# Shaping a Minibinder to a Nucleotidyl Transferase Domain

A tryptophan, set on a helix between two aspartates, marks the site studied here. Beside it lie valine-rich strands and loops, and further acidic residues surround them. The target is a polymerase nucleotidyl transferase domain-containing protein from Planctomycetia, and the binder is a 72-residue protein of three helices.

Target sequence: MLPQFDENGYLPPGIHRCEVDEIVKRFGTGSPEREVETQELLDFIEWARRAGIRRLVINGSFATGKAAPNDVDIVVLPGADYPRGENACTEEESRWPFLQIVVAVDDDDLQTWALEDFGTDRTQLKKGVVEVSL

Starting binder sequence: SKEREEFKRIYKESAKTLLKLYYRGVITKEEYRSFVKALRVIRDMFDLEALKELGEFFKEMLEEAEKEEAKQ

Modelled complex:
Amino acid sequence: MLPQFDENGYLPPGIHRCEVDEIVKRFGTGSPEREVETQELLDFIEWARRAGIRRLVINGSFATGKAAPNDVDIVVLPGADYPRGENACTEEESRWPFLQIVVAVDDDDLQTWALEDFGTDRTQLKKGVVEVSL
Amino acid sequence: SKEREEFKRIYKESAKTLLKLYYRGVITKEEYRSFVKALRVIRDMFDLEALKELGEFFKEMLEEAEKEEAKQ
Repeated sequence: MLPQFDENGYLPPGIHRCEVDEIVKRFGTGSPEREVETQELLDFIEWARRAGIRRLVINGSFATGKAAPNDVDIVVLPGADYPRGENACTEEESRWPFLQIVVAVDDDDLQTWALEDFGTDRTQLKKGVVEVSL
Repeated sequence: SKEREEFKRIYKESAKTLLKLYYRGVITKEEYRSFVKALRVIRDMFDLEALKELGEFFKEMLEEAEKEEAKQ
């Protein structure tokens, strides 16, 4: 179960693992933006499972208490065959206009994206991110 | 718009080429991370000229690597 937001609307620092149903319950309502973004996110998660993505981390303002985030920031860690999939990278942006996707190249890279690059805001405050169980 | 569609197409191709450069060993992980960050800045600015320049740079690196492999 995801922890409560702090006074800045952030999850506590760290990577918080949860099931997709908890993502929908916690982040999928409250504005039309969140509803549309969540539908795209659900479609992407189904695709990611078929594509052999090993880890999927949601971050940015979507993973906060902000009422109407403009997009969903995502970092994925693919399985061994992902870069060779002819449609993997070419379909990401055209299918999911609200998703902003970064491909991490190993577990250390994913940790750095999640905890350092996306785990802080522009004022250097630390915030948590969410990893979806695949 | 047609300009937004062109930007998205080039961005996607550039990101794909960048991944290939890493997996082929042409660039290091630190270089890969730096280039990903550069692409994201260019995207946030919607700077098509900068995107085209960076994308061509990636393509040239990949083409050079393929030529060197062909000589072996």

All structures here are computed, so every effect on binding is a prediction and not a measurement.

In the starting model, binder helix 2 supplies most of the contacts, reaching target residues including V105, W113 and several aspartates. Helix 1 lies against the target's C89, T90, E93, V103 and V105. Every change below is in the binder. Each mutant is built from and compared with the reference, the best design so far, which is initially the starting sequence.

## 1. R33E

In the presence of R33E, predicted binding appears greatly diminished. In the reference, R33 on helix 2 lies against the target's T112 and W113 and forms salt bridges with D109 and D117. Glutamate brings a negative charge between those two aspartates, so repulsion probably replaces attraction. The mutant cannot be placed on the target with confidence, and it is discarded.

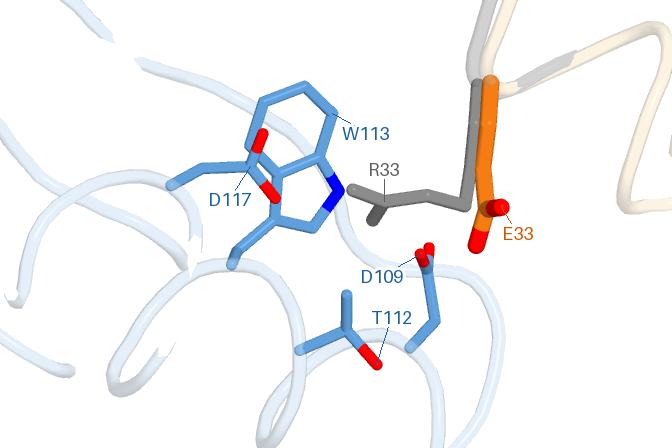
R33E is overlaid on the earlier pose, with the old side chain in gray, the new one in orange, and target residues D109, T112, W113 and D117 in blue. Here and below, any dashes link polar atoms that lie close in one sampled model; the discussion ignores those that don't recur across predictions.

## 2. Y23W

For Y23W, the computed change in binding is negligible. Y23, on helix 1, only grazes the target's P78, whereas the larger tryptophan ring rests against Y82 and R84 in a target loop. Elsewhere, binder R43 stops packing against Q100, which may offset the gain. The reference keeps its tyrosine.

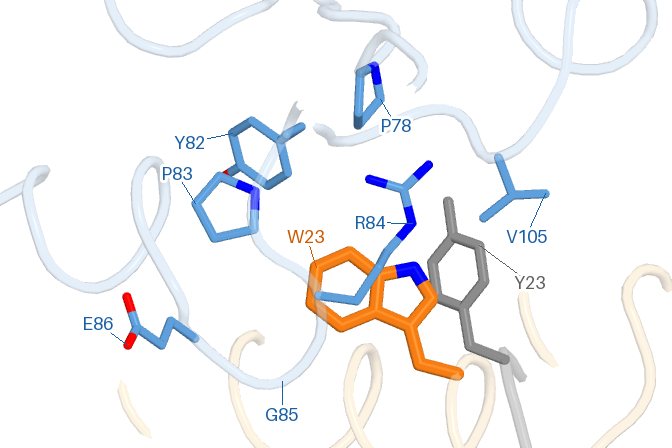
Y23W is shown near target residues P78, Y82 and R84.

## 3. K16E and R33V

K16E with R33V leaves the binder's predicted hold much looser. K16 on helix 1 originally packs against the target's C89 and T90, and glutamate reverses its charge near an acidic stretch. Valine at 33 is short and uncharged, unable to replace either of the arginine's salt bridges. No reliable pose emerges, and the two effects cannot be separated. Both changes are dropped.

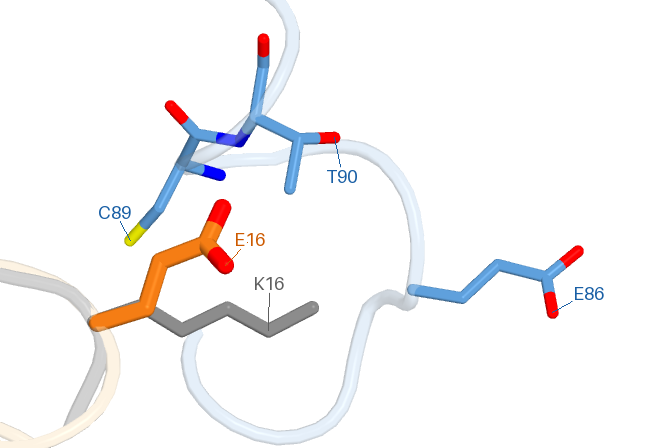
K16E is overlaid on the earlier pose beside target residues E86, C89 and T90.

## 4. R33Q and R43K

With R33Q and R43K, modelled binding appears diminished. Q33 touches and hydrogen-bonds to the target's D109, but both salt bridges and the packing against T112 and W113 disappear. Farther along helix 2, K43 keeps the arginine's hydrogen bond to target Q100 and trades packing there for a salt bridge with E93. The losses at 33 are the likelier cause, though the pairing leaves this unproven. The reference stands.

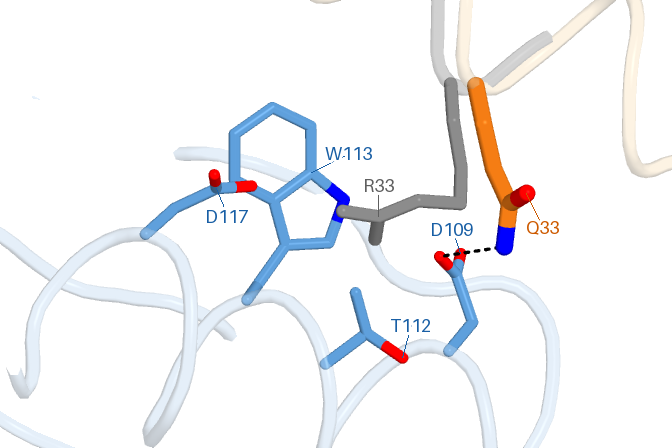
R33Q is shown with target residues D109, T112, W113 and D117.

## 5. E6L, K12R, A15K and Y23W

The predicted effect of E6L, K12R, A15K and Y23W together is an increase in binding. All four lie on helix 1. Position 6 has no lasting target contact before or after. R12 keeps the lysine's packing against target E93 and adds S94. Where A15 made no steady contact, K15 reaches a salt bridge with E93 and a hydrogen bond to the backbone of I101. W23 lies against the target's Y82, R84 and A88, and the unchanged binder K16 gains a salt bridge with E91.

The new charge pairs plausibly suit this acidic surface, but no single change can take the credit, and Y23W alone made little difference. This mutant becomes the reference, with all four changes.

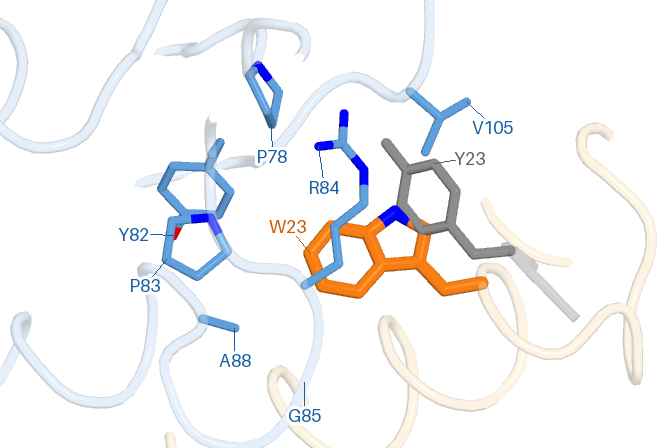
Y23W is shown with target residues Y82, R84 and A88.

## 6. E49P

E49P leaves the computed hold on the target about as it was. Neither residue at this helix 3 position makes a steady target contact. Proline often disrupts helices, but any such cost does not show in the predicted binding. The change is not retained.

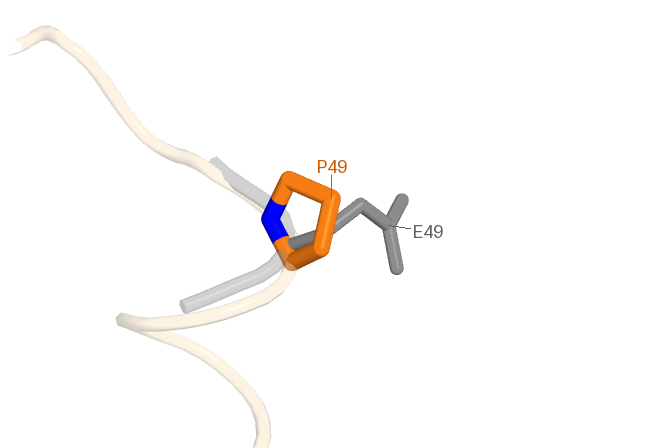
E49P is shown with no target residue close enough to draw.

## 7. K29M, Y32M, V36T and R40A

In the presence of K29M, Y32M, V36T and R40A, predicted binding appears sharply diminished. These changes run along the contact face of helix 2. In the reference, K29 pairs with the target's D106 and D108, while Y32 packs against V105 and hydrogen-bonds to the V103 backbone. V36 meets V102 and W113, and R40 pairs with D73 while lying against V102 and F118.

The mutant settles in a different pose: M29 meets target F98, M32 meets P97 and F98, T36 meets S94, and A40 finds no steady partner. Removing two positive charges and an aromatic ring at once probably leaves too little to fix the original position. The mutant is set aside.

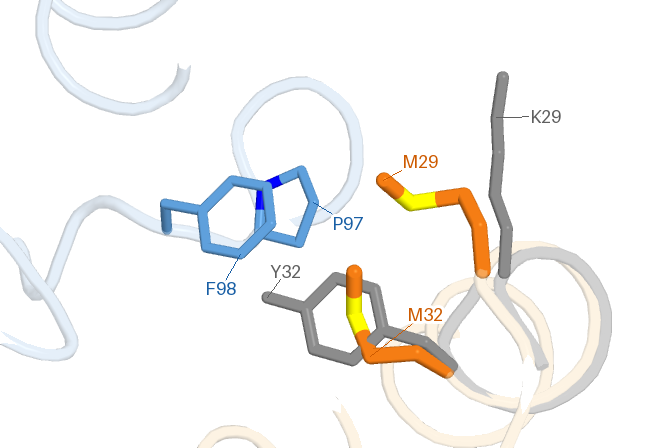
K29M and Y32M are shown near target residues P97 and F98, with the old binder overlaid on the new pose.

## 8. R33Y

For R33Y, the predicted change in binding is a large decrease. An aromatic ring might seem a good neighbor for target W113, but tyrosine lacks the charge and flexibility with which arginine also pairs with D109 and D117. The model yields no dependable pose, suggesting that bulk cannot substitute for those salt bridges. R33 stays.

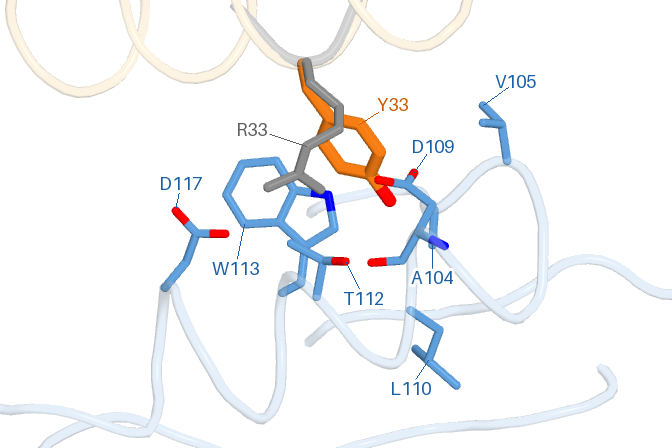
R33Y is overlaid on the earlier pose among target residues D109, T112, W113 and D117.

## 9. Y22I and K29E

Y22I with K29E leaves the modelled hold far looser. I22 on helix 1 packs against target V105, as the tyrosine does. E29 also still touches V105, but it loses the lysine's salt bridges with D106 and D108 and places a negative charge near D106 and D109. Binder R33 loses its packing against W113 as well. Repulsion is the likely explanation, although Y22I may contribute. Neither change is kept.

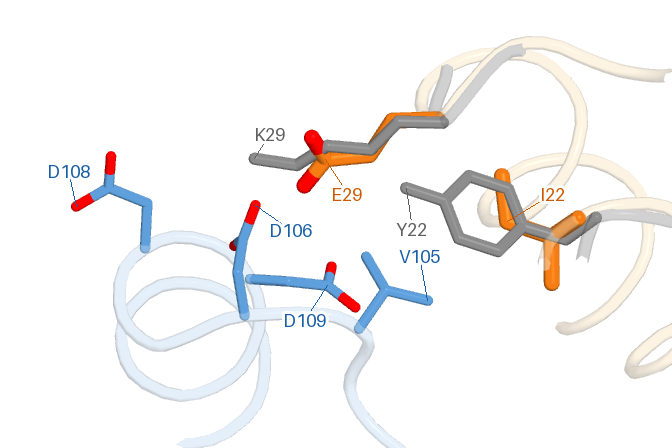
K29E and Y22I are shown with target residues V105, D106, D108 and D109.

## 10. R12L, K16Y, K29Y and R33L

With R12L, K16Y, K29Y and R33L, computed binding appears greatly diminished. Four positive side chains across helices 1 and 2 become neutral. R12 formerly rested against the target's E93 and S94, and the other three supplied salt bridges to E91, D106, D108, D109 and D117. No trustworthy pose remains. Hydrophobic side chains seem a poor match for these carboxylates, though the loss of R33 might be enough by itself. The reference is unchanged.

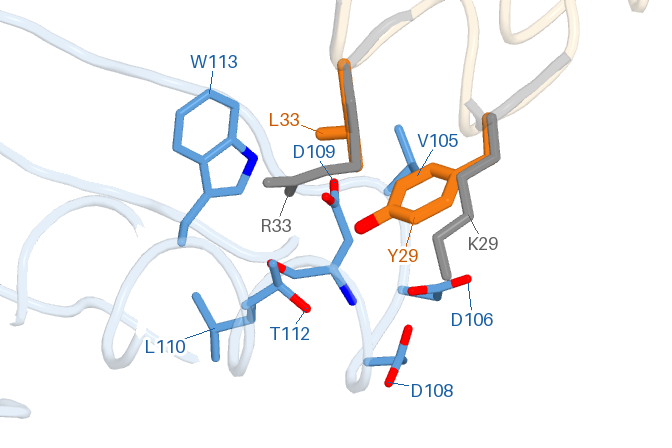
K29Y and R33L are overlaid on the earlier pose near target residues D106, D108, D109 and W113.

## 11. K16G

The predicted effect of K16G is an increase in binding. K16 packs against target E91 and forms a salt bridge with it, whereas glycine merely brushes T90. The contacts do not explain the gain. Removing the side chain may let helix 1 sit more comfortably against the target, but that is conjecture. Because the change is made alone, it does show that this salt bridge is dispensable in the model. The mutant becomes the reference.

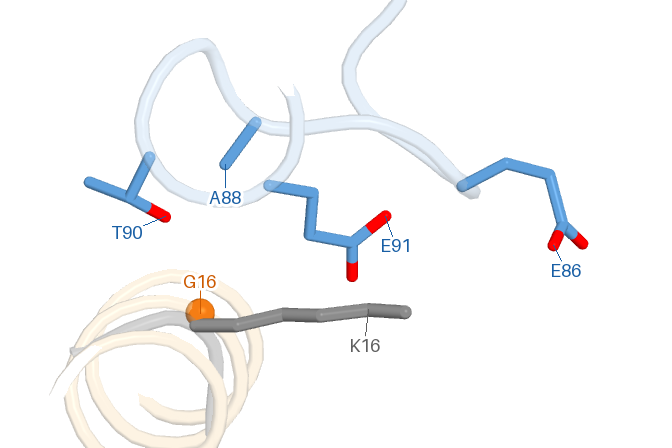
K16G is shown near target residues T90 and E91.

## 12. K20S and V36I

K20S with V36I leaves the predicted hold essentially as it was. On helix 1, K20 only skims the target's G85, E86 and E91, and S20 only skims N87. On helix 2, I36 meets the same V102 and W113 as valine, so its extra carbon finds no new partner. Binder K29 loses its salt bridge with D108, with no evident net cost. The pair is not adopted.

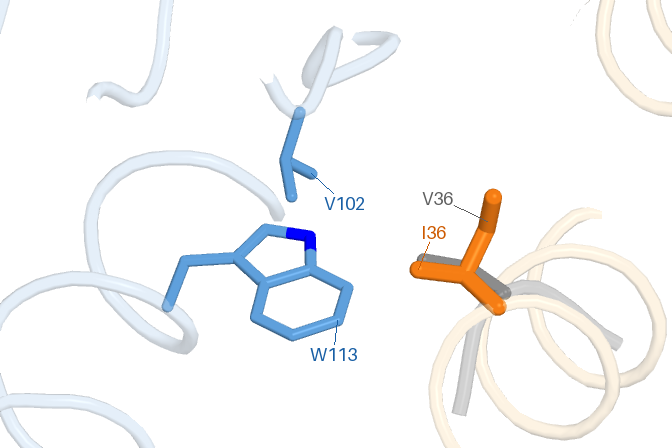
V36I is shown beside target residues V102 and W113.

## 13. K20S and E66K

In the presence of K20S and E66K, modelled binding appears enhanced. S20 gives up the lysine's faint contacts and has no steady partner. On helix 3, E66 makes no lasting contact, but K66 forms a salt bridge with target E86. Since K20S also occurs in the neutral mutant 12, the charge reversal is the more probable source of the gain, although it is not tested alone. Both changes enter the reference.

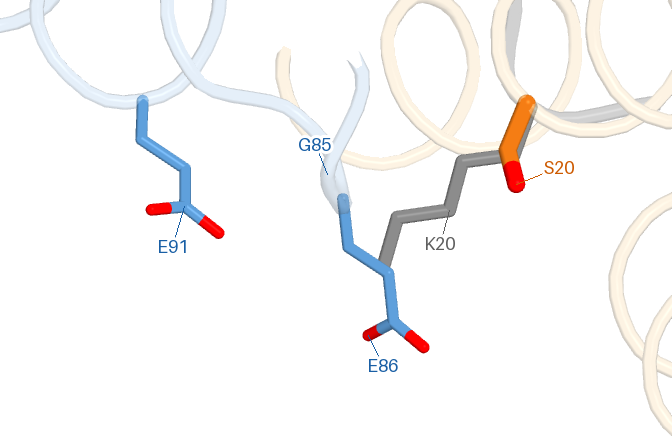
K20S is shown near target residues G85, E86 and E91.

## 14. Y22F and K37M

For Y22F with K37M, the computed change in binding is a decrease. F22 lacks the tyrosine's hydroxyl but still packs against target V105. M37, on helix 2, preserves the lysine's packing against W113 while forfeiting its salt bridge with D117. Binder R40 gains contact with W113, apparently without compensating. The missing charge is the clearest candidate for the decline, and both changes are rejected.

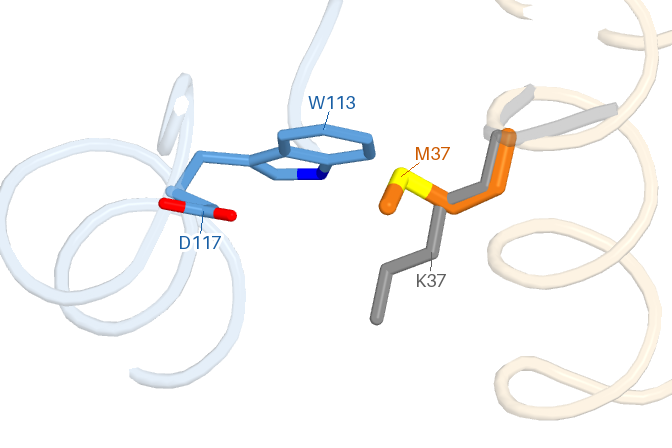
K37M is shown with target residues W113 and D117.

## 15. K29R and R43K

K29R with R43K leaves the predicted hold looser, although both changes conserve charge. R29 keeps the salt bridge with target D106 but loses the packing against V105. K43 again hydrogen-bonds to Q100 and pairs with E93, without packing against Q100. On helix 1, binder R12 loses contact with E93 and S94, while Y11 gains contact with E93. Side-chain shape thus seems to matter alongside charge, though neither change is isolated. The reference stands.

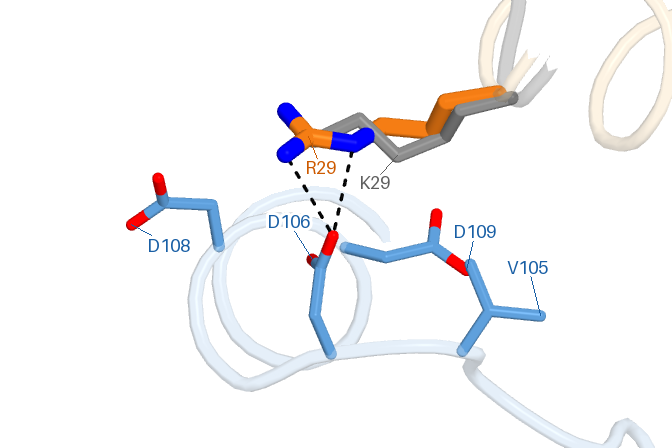
K29R is shown with target residues V105, D106, D108 and D109.

## 16. R33K

With R33K, predicted binding appears diminished. Lysine keeps the salt bridges with target D109 and D117 and still touches W113, but it no longer packs against D109 or T112. Binder R40 picks up contact with W113. Arginine's broad, flat guanidinium group probably fills this position better than lysine's small amino group. R33 is retained.

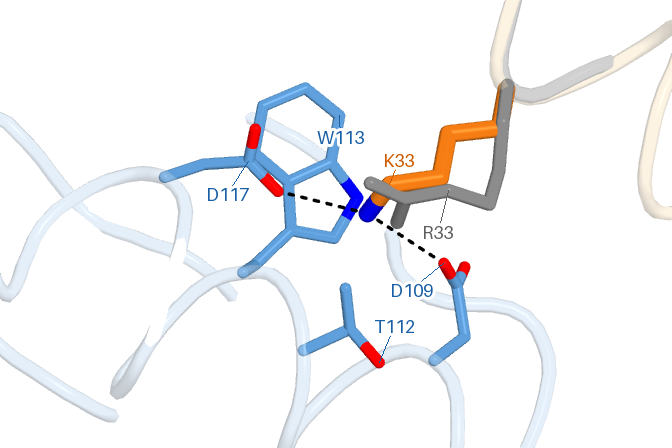
R33K is shown with target residues D109, T112, W113 and D117.

## The resulting design

The best design is mutant 13, which carries E6L, K12R, A15K, K16G, K20S, Y23W and E66K. Its predicted binding is far better than that of the starting design, and its interface is modelled with confidence. Helix 2 is unaltered. On helix 1, two unchanged residues also engage the target: T17 makes a backbone hydrogen bond to N87, and R24 forms a salt bridge with E86.

Final binder sequence: SKERELFKRIYRESKGTLLSLYWRGVITKEEYRSFVKALRVIRDMFDLEALKELGEFFKEMLEEAKKEEAKQ

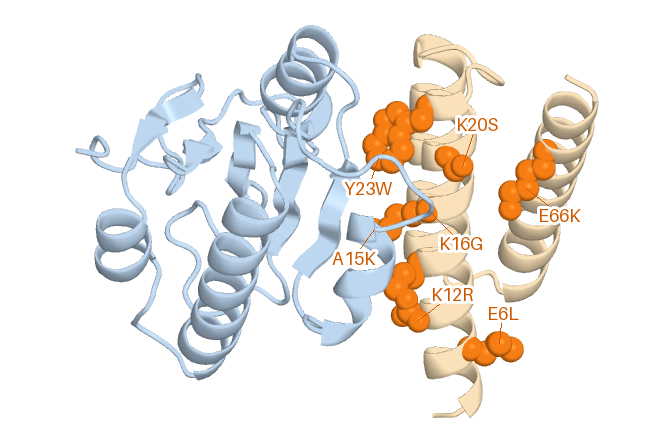
The final complex shows the target in pale blue and the binder in pale orange, with side chains that differ from the start as orange spheres.

## What the target asks of a binder

The predictions favor long, positive side chains along helix 2, above all arginine at 33, which pairs with target D109 and D117 while lying against T112 and W113. They also favor keeping binder K29 at target D106, K37 at D117 and W113, R40 at D73 and F118, and R43 at Q100, although these positions are changed only in combinations.

The favored design covers the target's valines with nonpolar or aromatic groups: binder L19 meets V103, and Y22 and Y32 meet V105. Binder V36 lies against target W113, and isoleucine seems tolerable in its place. At the edges, the modelled gains accompany binder R12 and K15 near target E93, W23 against Y82 and R84, and K66 near E86. At position 16, glycine is preferred to lysine despite the lost salt bridge.

The predictions argue against placing acidic residues opposite the target's aspartates, exchanging the charged residues of helix 2 for hydrophobic ones, and treating lysine and arginine as interchangeable.